Sequence variants of an antibody Fv against a bacterial copper chaperone

The target was a bacterial copper chaperone with this sequence: MTITLTVNGMNCGHCTQTITKAIMAIDAKATVETDIPSKTVKVSTEVDREKISAAVVDAGYDVLSIV

The starting antibody Fv, numbered sequentially along each chain, was: VH: EVQLVESGGGLVQPGGSLRLSCAASGFTISMKWMNWVRQAPGKGLEWVGEILKQGKNVTTHYAESVKGRFTISRDDSKNSLYLQMNSLKTEDTAVYYCARNDIKDEDDDDENYHVNPWGQGTTVTVSS VL: DIVMTQTPLSLSVTPGQPASISCKSSQSVLWRKGKYLLNWVLQKPGQSPQRLIYEASNRDSGVPDRFSGSGSGTDFTLKISRVEAEDVGVYYCMQFMGPPTFGQGTKLEIK

Backbone model:
């Protein structure tokens, strides 16, 4: 299942590294694709989208939308 | 001892392709931001691109001047970084360096971060 | 893209005298609580680049105490308290808050 988050505050490579680490902490098998210009994080995971969003928020980033 | 060694440079015609290699020793490139930086003759340093691998997740970023033409890759079994350069232009003429450009983070292994190696460079000349 | 502007672009210094190099970024490079994603790099004549200062103010191992980095937000300074002959080369600031970019470089010479 692929989830796309729009994330505010993801403006650097270390931001994307931190977000990927947070998602992998709740699903080590997750595939995470980040795109700074579009502010998107695409996640392939079996974990509930609410938990994915919460992990990103807990890492210090605002989730603007989930699709 | 921490070391980066670039190779694969040479003379190539415009429109040609070239593959650069960077062999790392004394540390593993796993989980670290690895970069390509270039320097045209008599000019300053210009970042080319970077790669990070976290498990199976690979992140690459490229300078706009090379996007779509250059591809960074890595081979963990050889502890090596690569730059595939396609559709080469005369403005790509430069010395190419690989470098580890990471920050100390909450994962906190200070000893490995005190060394931020740059390779010695490999020269790419694009000329007809 | 974050533009890094260095001044001066060239500096000629009498040995033993101080030198100061300014680096200004077009946007903030503050990552988290006092961590600035800004490095100072020296390229000595005929050599590859080497990092001097990381996170705006921390000296790398083996870098003499006469080098110091300071600044915040968008304004950063590298100071050399007493210039020595071995300090000649080109000094670059670089940021990696956004896609990495370098300043134009400052060539330090001994007069």

All structures and effects on binding described here were computed, and none has been checked by experiment.

The first variant put phenylalanine in place of heavy-chain Asp102, in CDR-H3, and predicted binding was weaker. The aspartate had only grazed the target's His14, and with phenylalanine the antibody could no longer be placed reliably on the target. A bulky aromatic ring may have been too much for this spot. The starting design remained the incumbent, the best design so far.

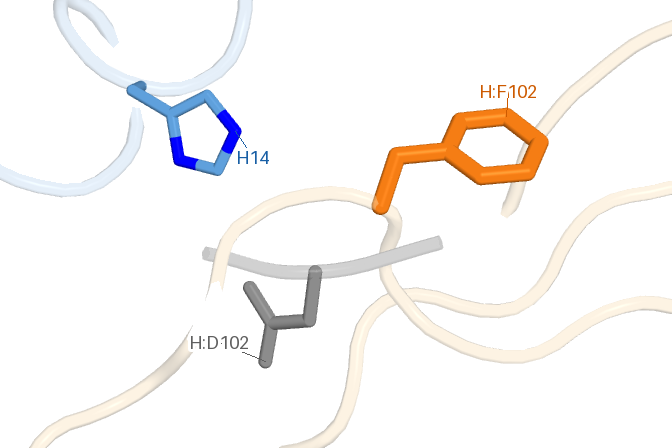
Phenylalanine (new, orange) in place of heavy-chain Asp102 (old, gray) is shown with target His14 (blue), the variant laid onto the earlier design's pose. Only one of the repeated predictions is pictured each time, with dashes for its possible hydrogen bonds; the text follows the consensus of the predictions, so the two can differ.

Methionine in place of heavy-chain Gln54, in CDR-H2, left predicted binding about the same. The glutamine had lain against the target's helical residues Gln17 and Thr20 and hydrogen-bonded to the Gln17 backbone. Methionine gave up that bond but kept the packing and extended it to target Lys21. A long, flexible side chain apparently made a fair substitute, though the swap was not kept.

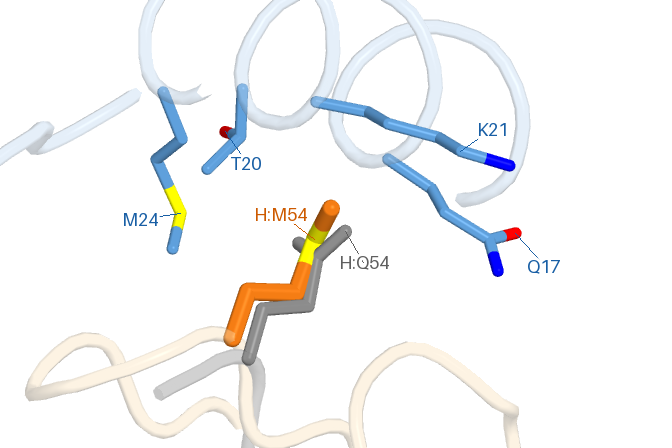
Methionine in place of heavy-chain Gln54 is shown with target Gln17, Thr20, Lys21 and Met24.

With serine in place of heavy-chain Leu52, in the same loop, the design underperformed in silico. Leucine had rested against target Gln17, whereas the serine variant had no dependable placement. Serine is small and polar, so it probably could not supply the surface that leucine had offered the glutamine side chain.

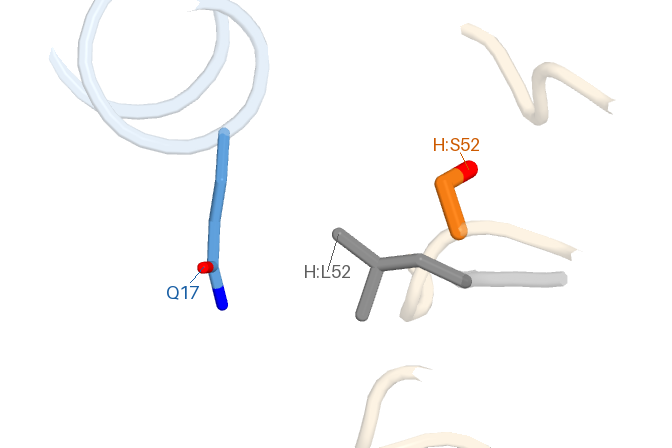
Serine in place of heavy-chain Leu52 appears with target Gln17, the variant superimposed on the earlier design's pose.

Threonine in place of light-chain Arg32, in CDR-L1, made no appreciable difference to predicted binding. The arginine had hydrogen-bonded to the backbone of target Ala59, and threonine made no lasting contact. However, the antibody also sat differently on the target, so this was not a clean test of that bond. The incumbent stayed.

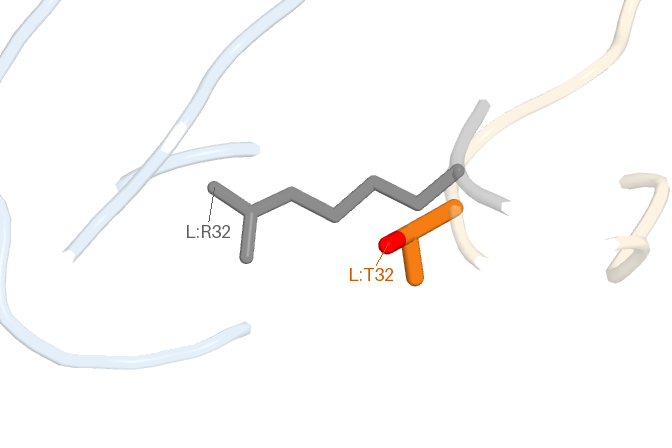
Threonine in place of light-chain Arg32 is shown with the old binder laid onto the new pose and no target residue near enough to draw.

Next came threonine in place of heavy-chain Trp33, in CDR-H1, and the modelled interface deteriorated. Tryptophan had covered target Gly13 and hydrogen-bonded to target Gln17; with threonine, the arrangement of the complex was uncertain. A glycine leaves the backbone of a helix exposed, which suits a broad, flat ring, and threonine was presumably too small to do either of tryptophan's jobs.

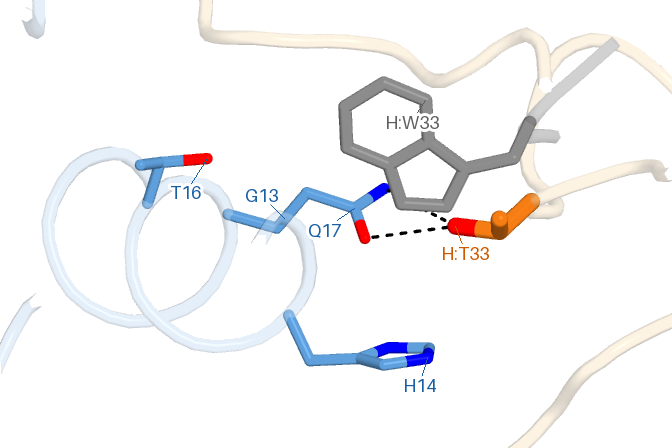
Threonine in place of heavy-chain Trp33 is drawn with target Gly13, His14, Thr16 and Gln17.

Leucine in place of light-chain Pro99, in CDR-L3, made predicted binding far stronger. Proline had made no consistent contact, and leucine only brushed target Asn11 and Ile36. More happened elsewhere: heavy-chain Trp33 now packed against target Gln17, and heavy-chain Lys56 formed hydrogen bonds to target Thr31 and the backbone of target Lys29. Leucine's own contacts seemed too light to explain the gain, so removing proline's backbone constraint may have let the whole Fv settle better. This variant became the incumbent.

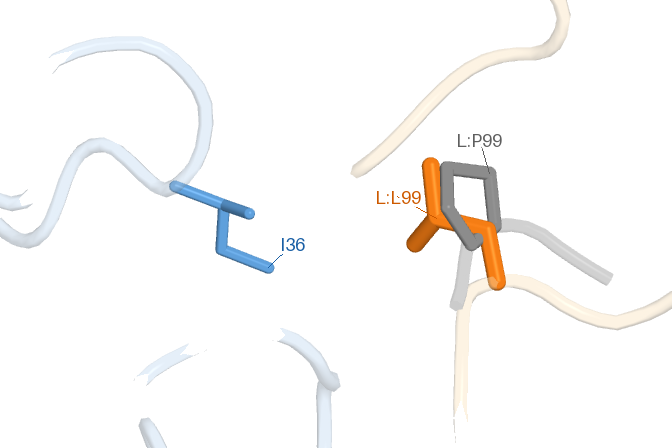
Leucine in place of light-chain Pro99 is shown beside target Ile36.

One residue away, leucine in place of light-chain Gly98 was predicted to impair binding. Both residues merely skimmed target Asn11 and Cys12, so the larger side chain added no real contact, while heavy-chain His61, in the framework, lost its packing against target Ile36. Glycine may have allowed a loop shape or a close approach that leucine disturbed, and it was retained.

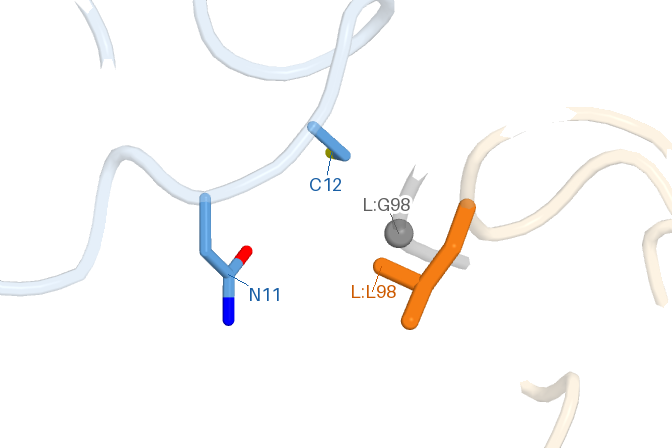
Leucine in place of light-chain Gly98 appears with target Asn11 and Cys12.

The variant with threonine in place of heavy-chain Ile103, in CDR-H3, underperformed the incumbent in silico. Isoleucine had packed against target His14, which threonine scarcely reached. Both side chains branch near the backbone, so the loss likely reflected isoleucine's extra length and the nonpolar surface it presented to the histidine.

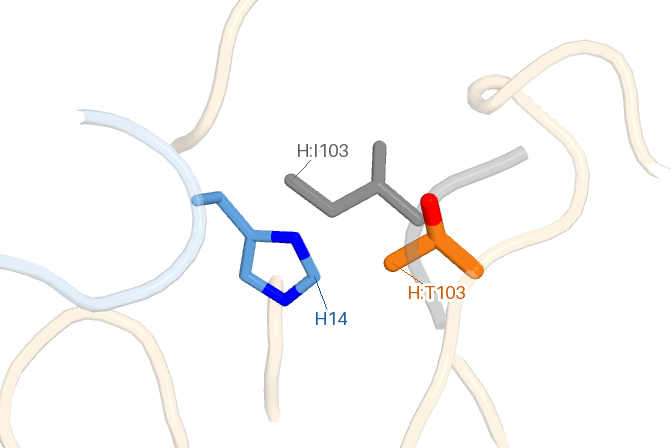
Threonine in place of heavy-chain Ile103 is drawn next to target His14.

Back in CDR-L3, with alanine in place of light-chain Met97, the modelled interface improved. Methionine had packed against target Cys12 in the starting design, but in the incumbent it made only glancing contact with that residue and target Asn11. Alanine kept a faint touch on Cys12. The contacts did not explain the gain, although a long, flexible side chain can be a burden when it has little to hold. The alanine was carried forward with light-chain Leu99.

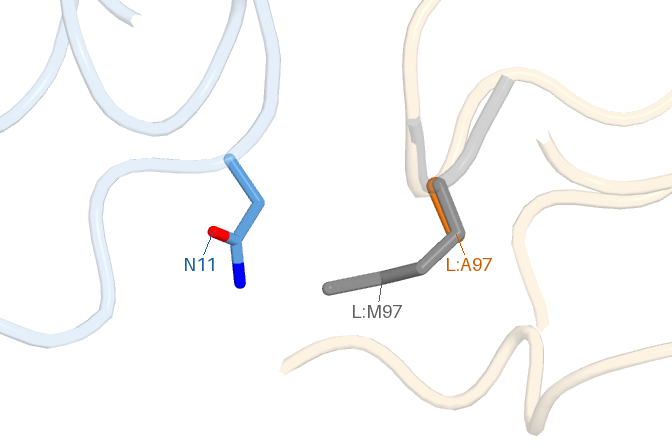
Alanine in place of light-chain Met97 is shown with target Asn11.

Valine in place of heavy-chain Gln54 made predicted binding far weaker. Glutamine's packing against target Gln17 and its hydrogen bond to that residue's backbone both disappeared. Valine lay against target Thr20 and Met24, and heavy-chain Met31 picked up target Lys21, but these contacts did not compensate. Since methionine had been tolerated in the starting design without the hydrogen bond, the likelier problem was that short, branched valine could not reach Gln17.

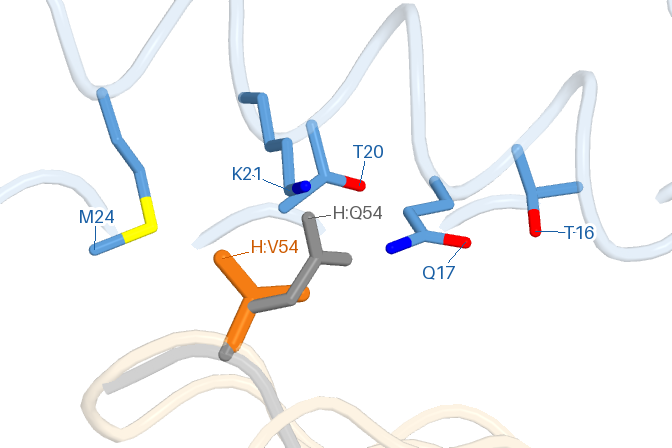
Valine in place of heavy-chain Gln54 appears with target Thr16, Gln17, Thr20, Lys21 and Met24.

With tyrosine in place of light-chain Arg32, the modelled interface deteriorated sharply. In this incumbent, the arginine hydrogen-bonded to the target's Ala59 backbone and also bonded to and leaned against target Tyr61. The new tyrosine held no stable contact, and neighbouring light-chain Trp31 lost its packing against target Cys15. Threonine had been tolerated here, but in an earlier design whose arginine lacked the Tyr61 contacts. The arginine may have come to matter more, or the rigid ring may have been disruptive in a way that threonine was not.

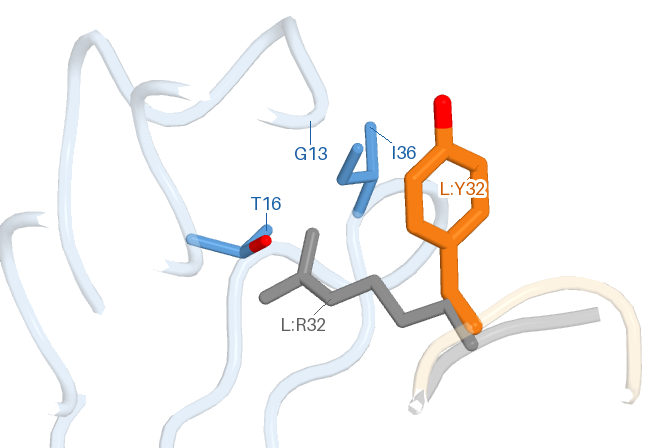
Tyrosine in place of light-chain Arg32 is shown with target Gly13, Thr16 and Ile36, the old binder laid onto the new pose.

Predicted binding was essentially unchanged by threonine in place of heavy-chain Lys56, in CDR-H2. Lysine had hydrogen-bonded to the target's Lys29 backbone and to Thr31, and had packed against the latter; threonine kept none of this. Hydrogen bonds from a flexible lysine may be worth little once lost mobility and competition with water are counted. The result also suggested that these bonds were not the main benefit of light-chain Leu99. The incumbent kept its lysine.

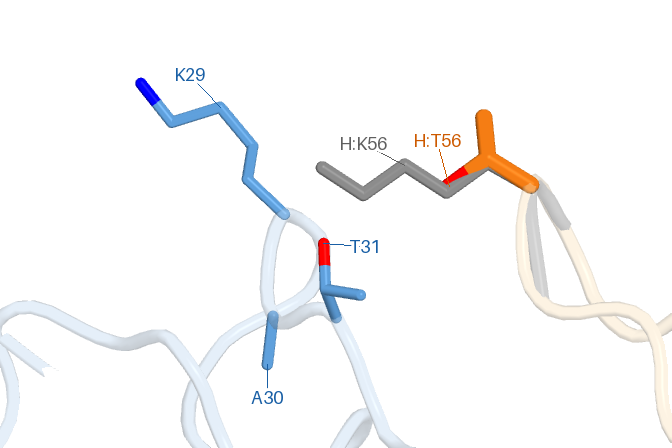
Threonine in place of heavy-chain Lys56 is drawn with target Lys29, Ala30 and Thr31.

Asparagine in place of heavy-chain Gln54 was predicted to impair binding severely. It still lay against target Thr20 but lost both the packing and the backbone hydrogen bond at target Gln17, and a new contact between heavy-chain Lys56 and target Lys29 did not make up for that. Asparagine carries glutamine's amide on a chain one carbon shorter. Taken with methionine and valine, it pointed to reach as more important here than the amide itself.

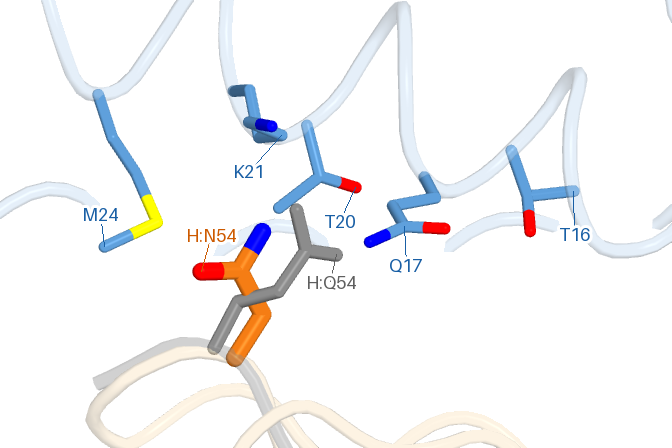
Asparagine in place of heavy-chain Gln54 is shown with target Thr16, Gln17, Thr20, Lys21 and Met24.

Histidine in place of heavy-chain Glu50, in CDR-H2, gave weaker predicted binding. Old and new residues alike made only marginal contact with target Gly13, so the contacts offered no explanation. Exchanging a negative charge for a mostly neutral ring might have unsettled the antibody's own nearby side chains.

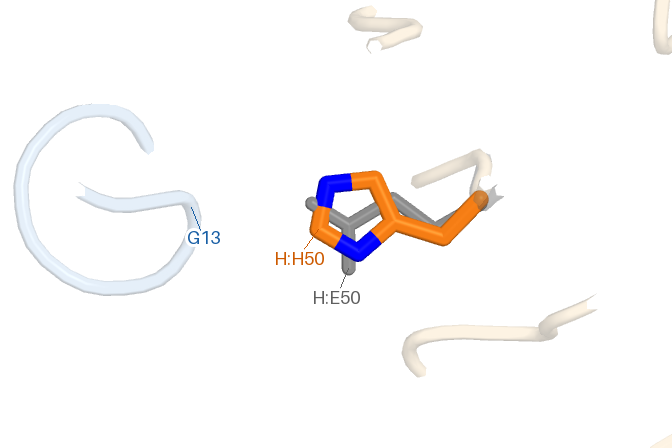
Histidine in place of heavy-chain Glu50 appears beside target Gly13.

A variant with threonine in place of heavy-chain Asp102 outperformed the incumbent in silico. Aspartate's slight contact with target His14 vanished, and threonine made no persistent contact of its own, but heavy-chain Asp107 gained a hydrogen bond to that histidine. The benefit therefore looked indirect. A small, uncharged residue may have let CDR-H3 arrange itself around His14 in a way that bulky phenylalanine, tried in the starting design, had not. This variant became the incumbent.

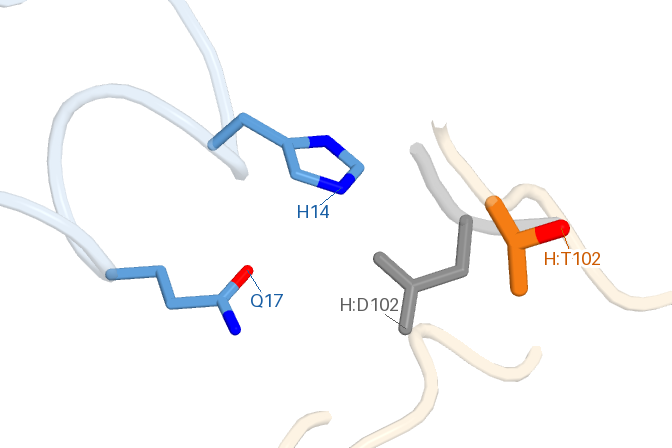
Threonine in place of heavy-chain Asp102 is drawn with target His14 and Gln17.

With proline in place of heavy-chain Thr59, in CDR-H2, predicted binding was far weaker. Threonine had only lightly touched target Thr16 and Thr34, yet the proline variant yielded no trustworthy binding geometry. Proline restricts the backbone and removes its amide hydrogen, so it plausibly distorted the segment that carried heavy-chain Gln54, Asn57 and His61 to the target.

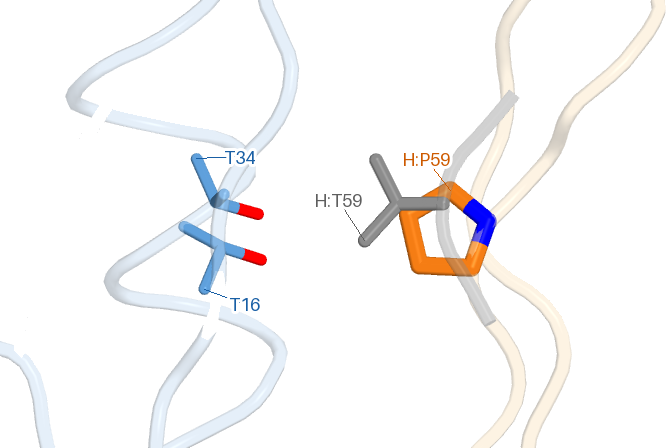
Proline in place of heavy-chain Thr59 is shown with target Thr16 and Thr34.

The best design overall combined leucine in place of light-chain Pro99, alanine in place of light-chain Met97 and threonine in place of heavy-chain Asp102. Its predicted binding was far stronger than that of the starting design, and its interface was modelled with confidence.

Its sequence was: VH: EVQLVESGGGLVQPGGSLRLSCAASGFTISMKWMNWVRQAPGKGLEWVGEILKQGKNVTTHYAESVKGRFTISRDDSKNSLYLQMNSLKTEDTAVYYCARNTIKDEDDDDENYHVNPWGQGTTVTVSS VL: DIVMTQTPLSLSVTPGQPASISCKSSQSVLWRKGKYLLNWVLQKPGQSPQRLIYEASNRDSGVPDRFSGSGSGTDFTLKISRVEAEDVGVYYCMQFAGLPTFGQGTKLEIK

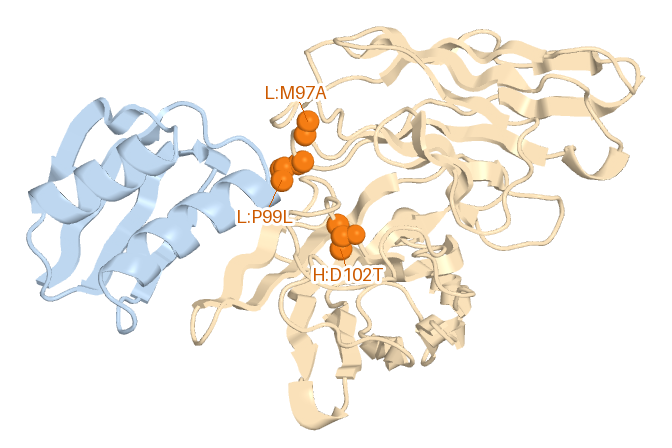
The whole final complex is shown with the target in pale blue, the binder in pale orange and the side chains that differ from the start as orange spheres.

So what did this target want from a binder? The predictions favored a close fit along its helix from Gly13 to Thr20. On the heavy chain, that meant a broad aromatic ring at Trp33, over target Gly13 and His14 and bonded to Gln17, a hydrophobic side chain at Leu52, and a side chain at position 54 long enough to reach target Gln17, as glutamine and methionine were. Target His14 was best served by nonpolar packing from heavy-chain Ile103, joined by a hydrogen bond from heavy-chain Asp107.

Light-chain Trp31 and Phe96 also lay against that histidine, while heavy-chain Asn57 bonded to the target backbone at Ala30 and Val32 and heavy-chain His61 met target Thr16 and Ile36. Like Asp107, these antibody residues were never swapped, so their importance was inferred from contacts alone. Light-chain Arg32 appeared worth keeping once it engaged both Ala59 and Tyr61 of the target, whereas heavy-chain Lys56 appeared dispensable despite its hydrogen bonds.

The predicted gains came at positions with little direct contact: leucine at light-chain 99, alanine at light-chain 97 and small, neutral threonine at heavy-chain 102. The predictions argued against shortening heavy-chain residues 33, 52, 54 or 103, adding a bulky side chain at heavy-chain 102 or light-chain 98, and placing tyrosine at light-chain 32, histidine at heavy-chain 50 or proline at heavy-chain 59.